Side-chain replacements in a nanobody against a Clostridioides difficile aminotransferase-fold enzyme

The target is an aminotransferase class I/II-fold pyridoxal phosphate-dependent enzyme from Clostridioides difficile.

Target sequence, possibly one domain of the enzyme: MSQVQVIEFLKKYNLNEHIEKIRAEYKKRCLLMLDAMKKHFPEEAKYTEPDGGMFIWVELPESINVDDLLDKAIDAGVAYVSGESFFANNGPKNTMRLNYTTMSEEQIVKGVEILAEVIKKELNYACE

Starting nanobody, numbered sequentially along the chain: EVQLVESGGGLVQAGGSLRLSCVASGINISNRFLAWYRQPPGNERDWVATIMGGHPNYADSVKGRFTVSRDNAKNTLYLQMNSLEPEDTATYYCWDGNNNIWGQGTLVTVSS

In silico complex, binder last:
């Protein structure tokens, strides 16, 4: 491919503008998820607060195994990626990774509400 | 652009110590899920330590010998490695879990 052809391709697709639109949309979804988590997650659930990107991480108390919790979450209508899958055969069992980049705004808010209830039940909230 | 740059690797005798640094740019490390991994020669990349907030976790093989920490003012993640063993020989990588971005690695060689 000649240098002229490469320049014309880049002009035609406006790559930088497209990338910035994607980053802005992911930042919006990230903030929406964080706002919902602030409203609904129990205090025992700690989470990252990135200013964008693709993922949010959640850490539950060490007594909770998120692999065991996943079946309950799926039954309630939400899924996540267990953090242990990123640590090969030996790592924390109480972390999960949430992905908001493929969800509608309504799905993000509802999913966080459902996940919050699943977590609260596992924490054995007596007076919630 | 997000970049992670590891440094501090080198050759050290068994029983020795090294401190690795991972300088981040394009992100603020303070509210992120960060980790150190290592890849021994001829083997797969393996988890070493994580830190989220002020809470670190360690692989059993390094617990008590390695300490992960961060300095938010310098935007730097550290790995203090003490009582090094030949089995710790590997390329060490810094990882940002919120973007799934890796550094280029720094080589640690522990001689017997």
């Amino acid at each position: 491919m000649s240098q002229v052809q490469v320049i014309e391709f880049l002009k035609k697709y406006n790559l930088n503008e497209h990338i910035e639109k994607i980053r802005a949309e992911y930042k919006k979804r990230c903030l929406l998820m964080l706002d919902a988590m602030k409203k609904h997650f129990p205090e025992e659930a700690k989470y990252t607060e990135p200013d964008g990107g693709m993922f949010i991480w959640v850490e539950l108390p060490e007594s909770i195994n998120v692999d065991d919790l996943l079946d309950k979450a799926i039954d309630a209508g939400v899924a996540y990626v267990s953090g242990e899958s990123f640590f090969a055969n030996n790592g924390p069992k109480n972390t999960m990774r949430l992905n908001y980049t493929t969800m509608s705004e309504e799905q993000i808010v509802k999913g966080v509400e459902i996940l919050a209830e699943v977590i609260k039940k596992e924490l054995n909230y007596a007076c919630e | 652009e997000v970049q992670l740059v590891e440094s501090g690797g080198g050759l050290v005798q068994a029983g020795g110590s090294l401190r690795l640094s991972c300088v981040a740019s394009g992100i603020n490390i303070s509210n992120r899920f960060l980790a150190w991994y290592r890849q021994p020669p001829g083997n797969e990349r393996d988890w070493v330590a994580t830190i989220m907030g002020g809470h670190p976790n360690y692989a059993d093989s390094v617990k008590g010998r390695f300490t992960v920490s961060r300095d938010n003012a310098k935007n730097t993640l550290y790995l203090q490695m003490n009582s090094l063993e030949p089995e710790d020989t590997a390329t060490y990588y810094c990882w940002d879990g919120n973007n799934n971005i890796w550094g280029q690695g720094t080589l640690v060689t522990v001689s017997s």

Every structure here, and every conclusion about binding, is computed rather than measured.

The first candidate, His55Ser + Asn98Ala, is predicted to impair binding severely. In the parent sequence, His55 in CDR2 hydrogen-bonds to target Glu59, while Asn98 in CDR3 rests against target Thr48 and Pro50 and hydrogen-bonds to Thr48 and the backbone at Met54 and Phe55. The candidate has no reliable pose, and either shortened side chain could be responsible.

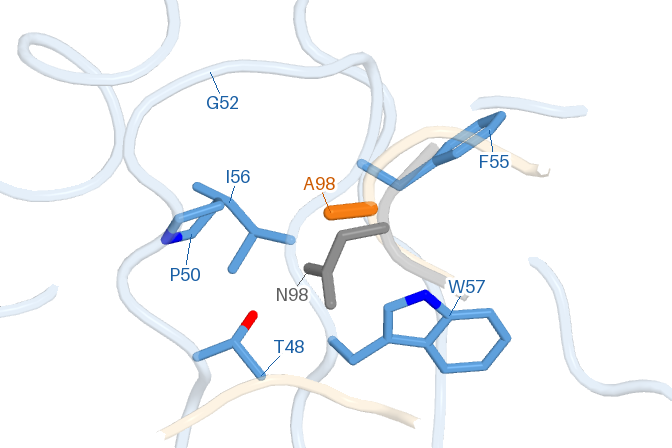
Asn98Ala near target Thr48, Pro50 and Phe55, with the old side chain gray, the new one orange and target residues blue. The close-ups each come from a single predicted structure, whose polar contacts are dashed; the text goes by what most predictions agree on, which may be fewer bonds.

Phe33Leu in CDR1 is expected to hurt badly. The parent's ring lies against target Trp57, Phe87 and Thr95, and with leucine the model finds no convincing complex. A smaller side chain may cover this aromatic patch less well, at least with the rest of the sequence as it stands.

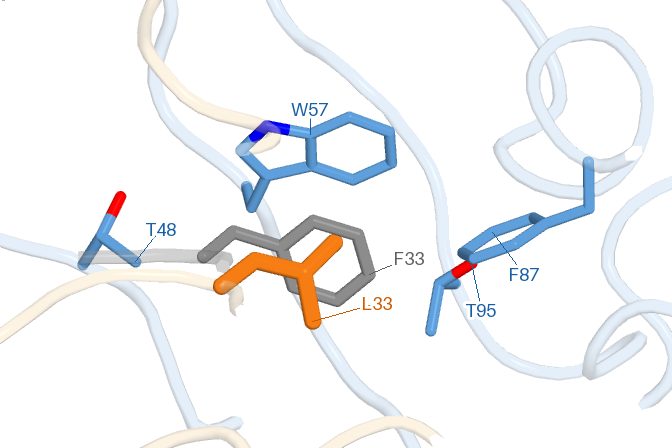
Phe33Leu beside target Trp57, Phe87 and Thr95.

Asn57Arg in CDR2 is predicted to impair binding. Arginine keeps the asparagine's contact with target Pro92 and adds salt bridges to target Glu59 and Glu62, but binder His55 stops packing against Glu59. The new charge pairs may not repay that disturbance and the cost of immobilizing a long side chain.

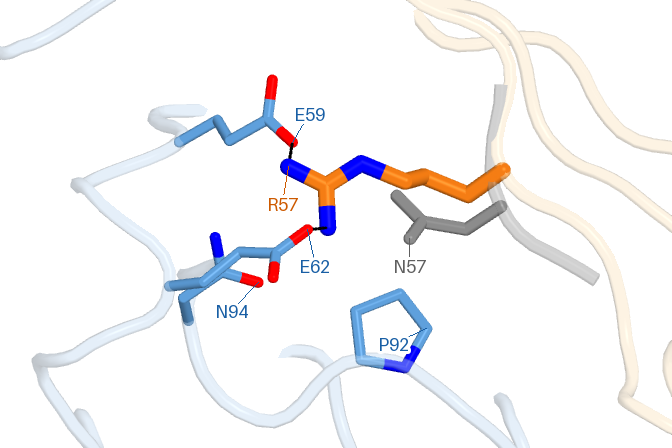
Asn57Arg with target Glu59, Glu62 and Pro92.

Trying Asn57Ile is also expected to hurt. Isoleucine still touches target Pro92, but binder Trp47, Thr50 and Met52 lose contact with target Gly91, Phe87 and Lys46, respectively. The branched side chain seems to unsettle its neighbors without gaining a partner.

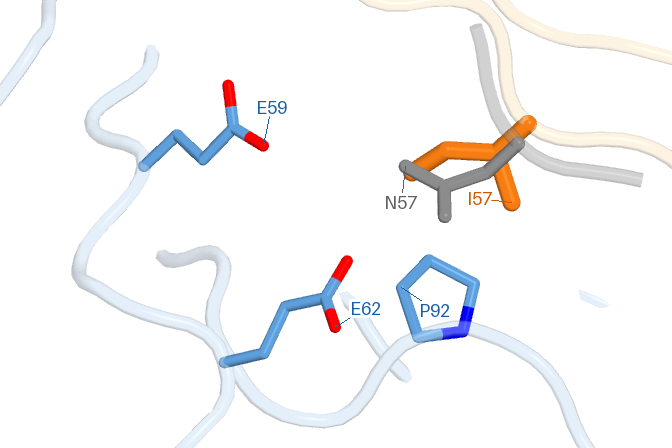
Asn57Ile near target Glu59, Glu62 and Pro92.

Asn98Met is predicted to impair binding sharply, leaving no dependable pose. Methionine could pack against target Pro50, but it cannot reproduce the amide's hydrogen bonding to the loop around target Thr48 and Phe55. This position probably needs more than something to fill the space.

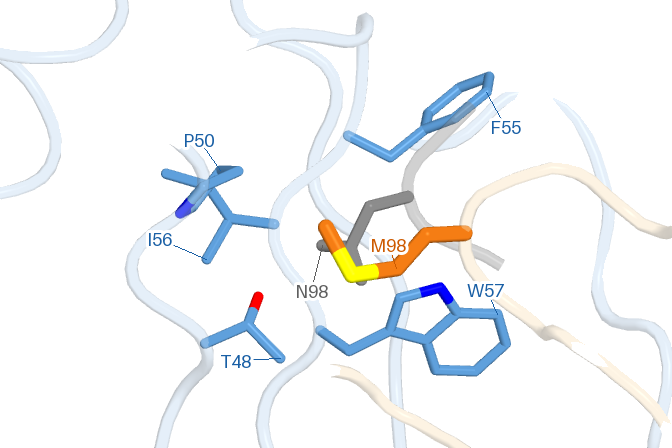
Asn98Met among target Thr48, Pro50 and Phe55.

With Trp95Val in CDR3, the replacement is expected to hurt a great deal. The parent's indole spans target Trp57, on a strand, and Phe86, in a helix. No credible complex emerges with valine, which is hydrophobic but presumably too short to reach both rings.

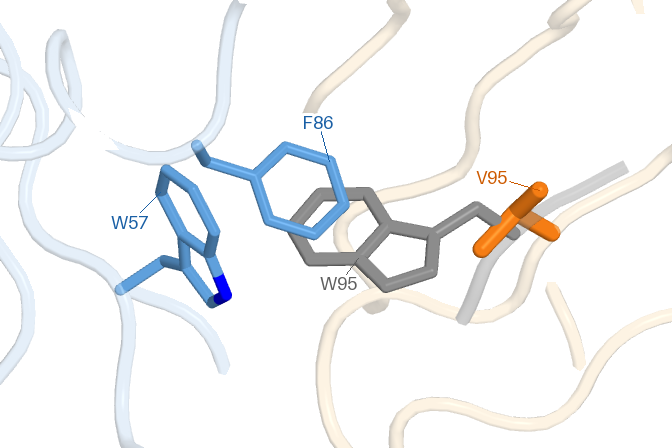
Trp95Val facing target Trp57 and Phe86.

Arg32Trp in CDR1 is predicted to impair binding heavily. It removes a salt bridge to target Asp51, and the nanobody can no longer be placed with confidence. The lost charge, the bulky indole or both could be the cause.

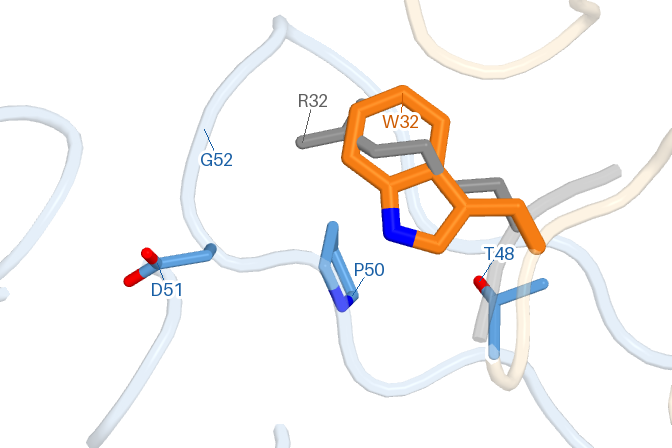
Arg32Trp next to target Pro50 and Asp51.

The pair Phe33Tyr + His55Ser is expected to hurt. Tyrosine keeps the phenylalanine's contacts with target Trp57, Phe87 and Thr95, whereas serine only grazes target Glu59, to which histidine was hydrogen-bonded. That lost bond is the visible change, though a cost from the tyrosine hydroxyl cannot be excluded.

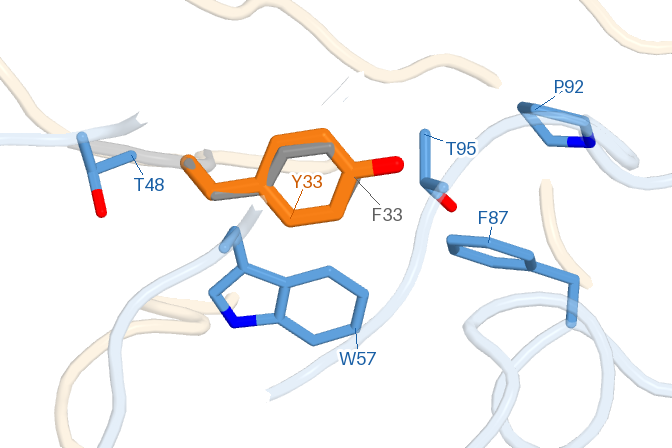
Phe33Tyr beside target Trp57, Phe87 and Thr95.

Arg32Lys + Met52Phe is predicted to impair binding greatly, and yields no trustworthy pose. In the parent, Arg32 pairs with target Asp51, and Met52 in CDR2 fits against target Lys46, Tyr47, Thr48, Trp57 and Glu59. A rigid ring may not follow that surface as methionine does, but the two replacements cannot be separated here.

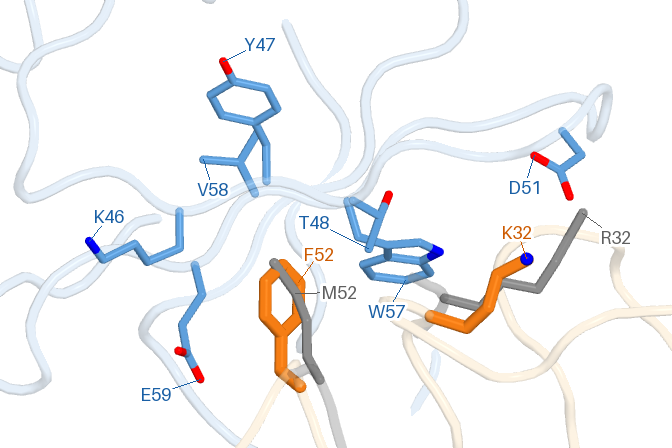
Arg32Lys + Met52Phe with target Tyr47, Thr48, Asp51, Trp57 and Glu59.

Asn98Asp is expected to hurt severely. Aspartate has nearly the shape of asparagine, yet the modelled complex does not hold together. It lacks the amide's hydrogen-bond donor and brings a negative charge close to the backbone of target Phe55, suggesting that the amide itself matters.

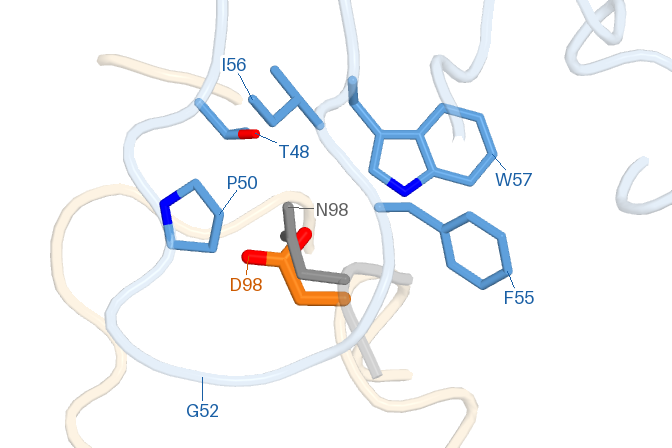
Asn98Asp among target Thr48, Pro50 and Phe55.

Asn31Lys + Phe33Leu is predicted to improve binding and becomes the parent sequence. Lys31 in CDR1 retains the asparagine's packing and backbone hydrogen bond with target Glu49 and adds a salt bridge to it. Leu33 touches target Trp57 and Phe87 but not Thr95, and binder Met52 lets go of target Lys46. Since Phe33Leu alone fared so poorly, the lysine appears to make the difference, although whether leucine contributes anything alongside it is unknown.

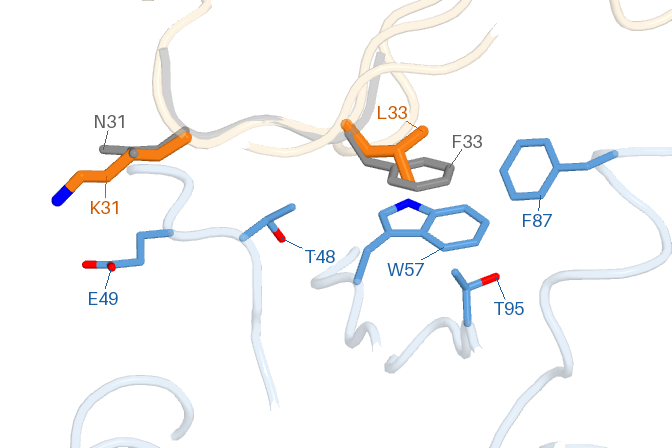
Asn31Lys + Phe33Leu with target Glu49, Trp57 and Phe87.

On this new parent, Thr50Glu in CDR2 is expected to hurt badly. Threonine sits against target Phe87, and the glutamate candidate has no reliable pose. Burying a longer, charged side chain against that ring is probably costly.

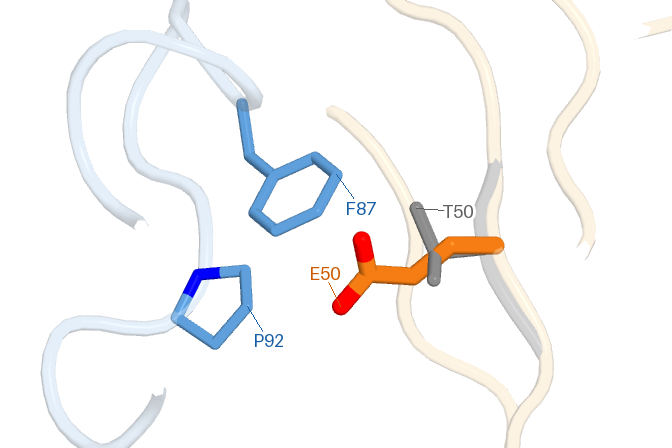
Thr50Glu, overlaid on the parent's pose, near target Phe87 and Pro92.

Asn57Arg + Gly97Lys is predicted to impair binding strongly, with no convincing complex. The parent's Asn57 touches target Pro92, and Gly97 in CDR3 hydrogen-bonds through its backbone to target Trp57. Arg57 was already unfavorable in the earlier parent, and a lysine may additionally crowd the close approach that glycine allows, but its share is uncertain.

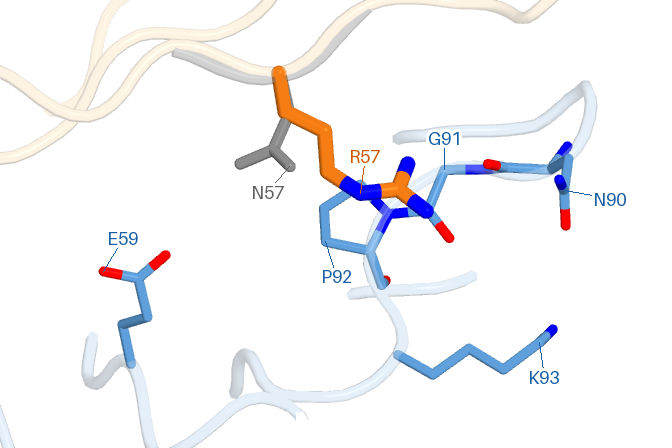
Asn57Arg, overlaid on the parent's pose, near target Glu59 and Pro92.

Taken alone, Arg32Lys is expected to hurt. Lysine preserves the salt bridge to target Asp51 and adds contact with Pro50, while binder Met52 regains target Lys46. The contacts do not explain the decline, but keeping the charge pair is evidently not enough.

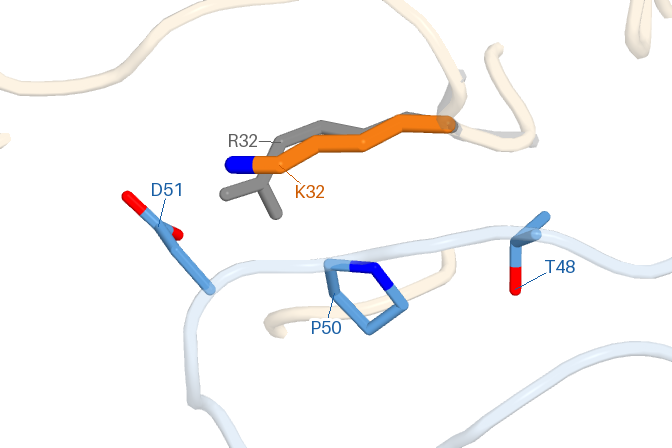
Arg32Lys next to target Thr48, Pro50 and Asp51.

Gly53Asn in CDR2 is predicted to improve binding and is carried forward. Glycine had no consistent contact with the target, whereas asparagine hydrogen-bonds to the backbone of target Tyr47. A short polar side chain seems well suited to reaching this loop from the edge of the interface.

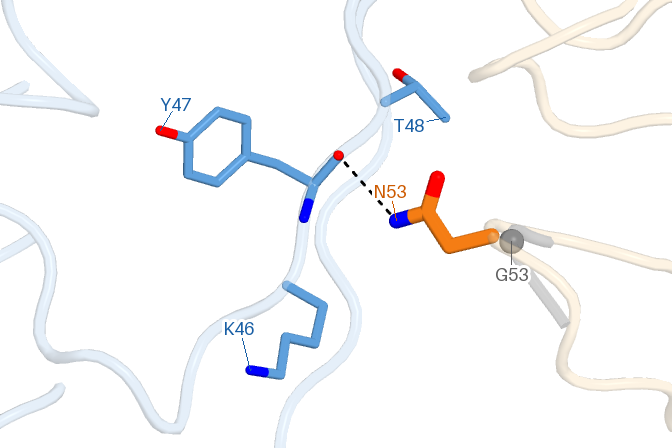
Gly53Asn beside target Lys46, Tyr47 and Thr48.

Ala59Ser in CDR2 is expected to make little difference, so the parent stays. Both side chains only brush target Asn89, and the added hydroxyl finds no partner on the target.

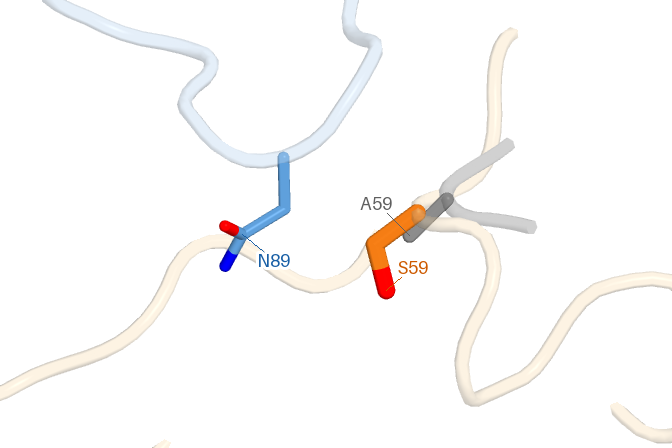
Ala59Ser near target Asn89.

Trp95Pro is predicted to impair binding drastically. In the current parent the tryptophan contacts target Trp57, Phe86 and Phe87, and without it no dependable pose remains. Like valine, proline probably cannot cover this aromatic cluster, and it may also distort the base of CDR3.

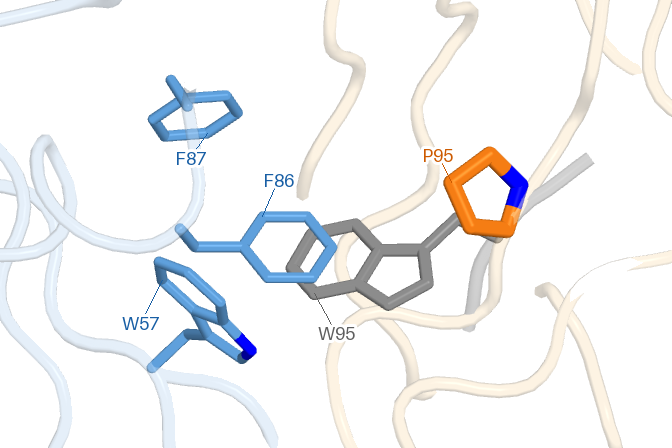
Trp95Pro facing target Trp57, Phe86 and Phe87.

Arg32His is expected to help, and it joins the parent sequence. Histidine gives up the salt bridge to target Asp51 and settles against Pro50, so that bridge is dispensable. Lysine also touched Pro50 and tryptophan also offered a ring, yet both hurt in earlier parents. The advantage may therefore lie in the fit of a compact, polar ring.

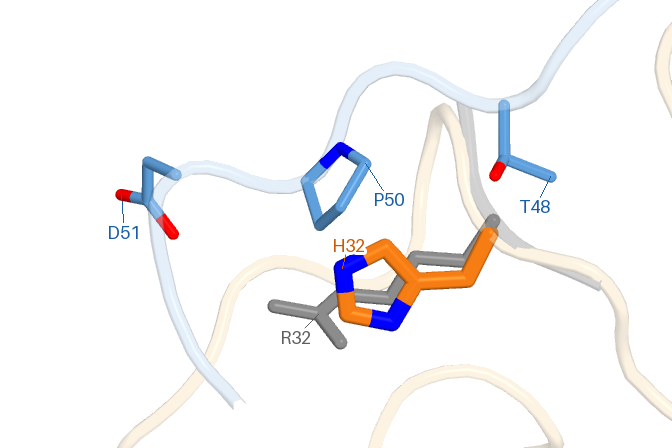
Arg32His next to target Thr48, Pro50 and Asp51.

Asn28Ile in CDR1 is predicted to leave binding about unchanged and is not kept. Neither residue makes lasting contact with the target. Elsewhere, binder Asp60 gains contact with target Asn90 and binder Lys31 loses its salt bridge to target Glu49, which cautions against resting too much on that bridge alone.

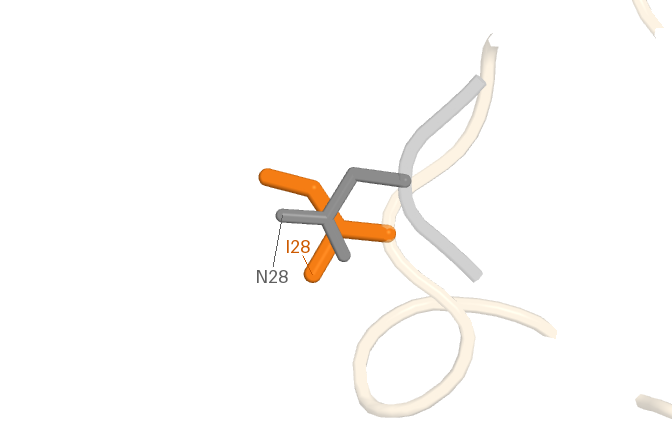
Asn28Ile, with no target residue close enough to be drawn.

The best design overall carries Asn31Lys + Arg32His + Phe33Leu + Gly53Asn. It is predicted to bind far better than the starting nanobody, with a confidently modelled interface.

Its sequence: EVQLVESGGGLVQAGGSLRLSCVASGINISKHLLAWYRQPPGNERDWVATIMNGHPNYADSVKGRFTVSRDNAKNTLYLQMNSLEPEDTATYYCWDGNNNIWGQGTLVTVSS

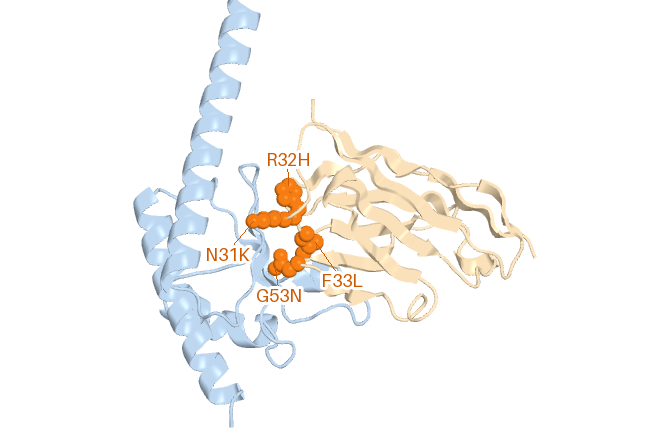
The whole final complex, with the target pale blue, the binder pale orange and the side chains that differ from the start as orange spheres.

Against this target, the predictions favor a hydrophobic core over target Trp57, Phe86 and Phe87, formed by binder Trp95, Leu33, Thr50 and Met52. Position 95 appears to need a large aromatic side chain, and Thr50 should stay small and uncharged. Leucine at 33 is supported only together with Lys31. In the framework, Trp47 packs against target Phe87, Gly91 and Pro92, and Tyr37 hydrogen-bonds to the backbone of target Phe86, though neither was varied.

Around that core, the predictions favor closely fitted polar residues. Binder Asn98 should keep its amide for the target loop from Thr48 to Phe55, since neither methionine nor aspartate substitutes. Lysine suits binder position 31, opposite target Glu49, and histidine suits 32, against target Pro50. Asparagine is preferred at 53, although its hydrogen bond to target Tyr47 does not persist in the final model. Binder Met52, His55 and Gly97 are best retained, with the caveat that they were replaced only in pairs, while positions 28 and 59 tolerate the replacements tried.

The predictions argue against shrinking binder Trp95, putting glutamate against target Phe87, using tryptophan or lysine at binder position 32, and exchanging binder Asn57 for arginine or isoleucine. They also warn against choosing a side chain for its salt bridges alone, since a candidate can gain them and fare worse, or lose one and fare better.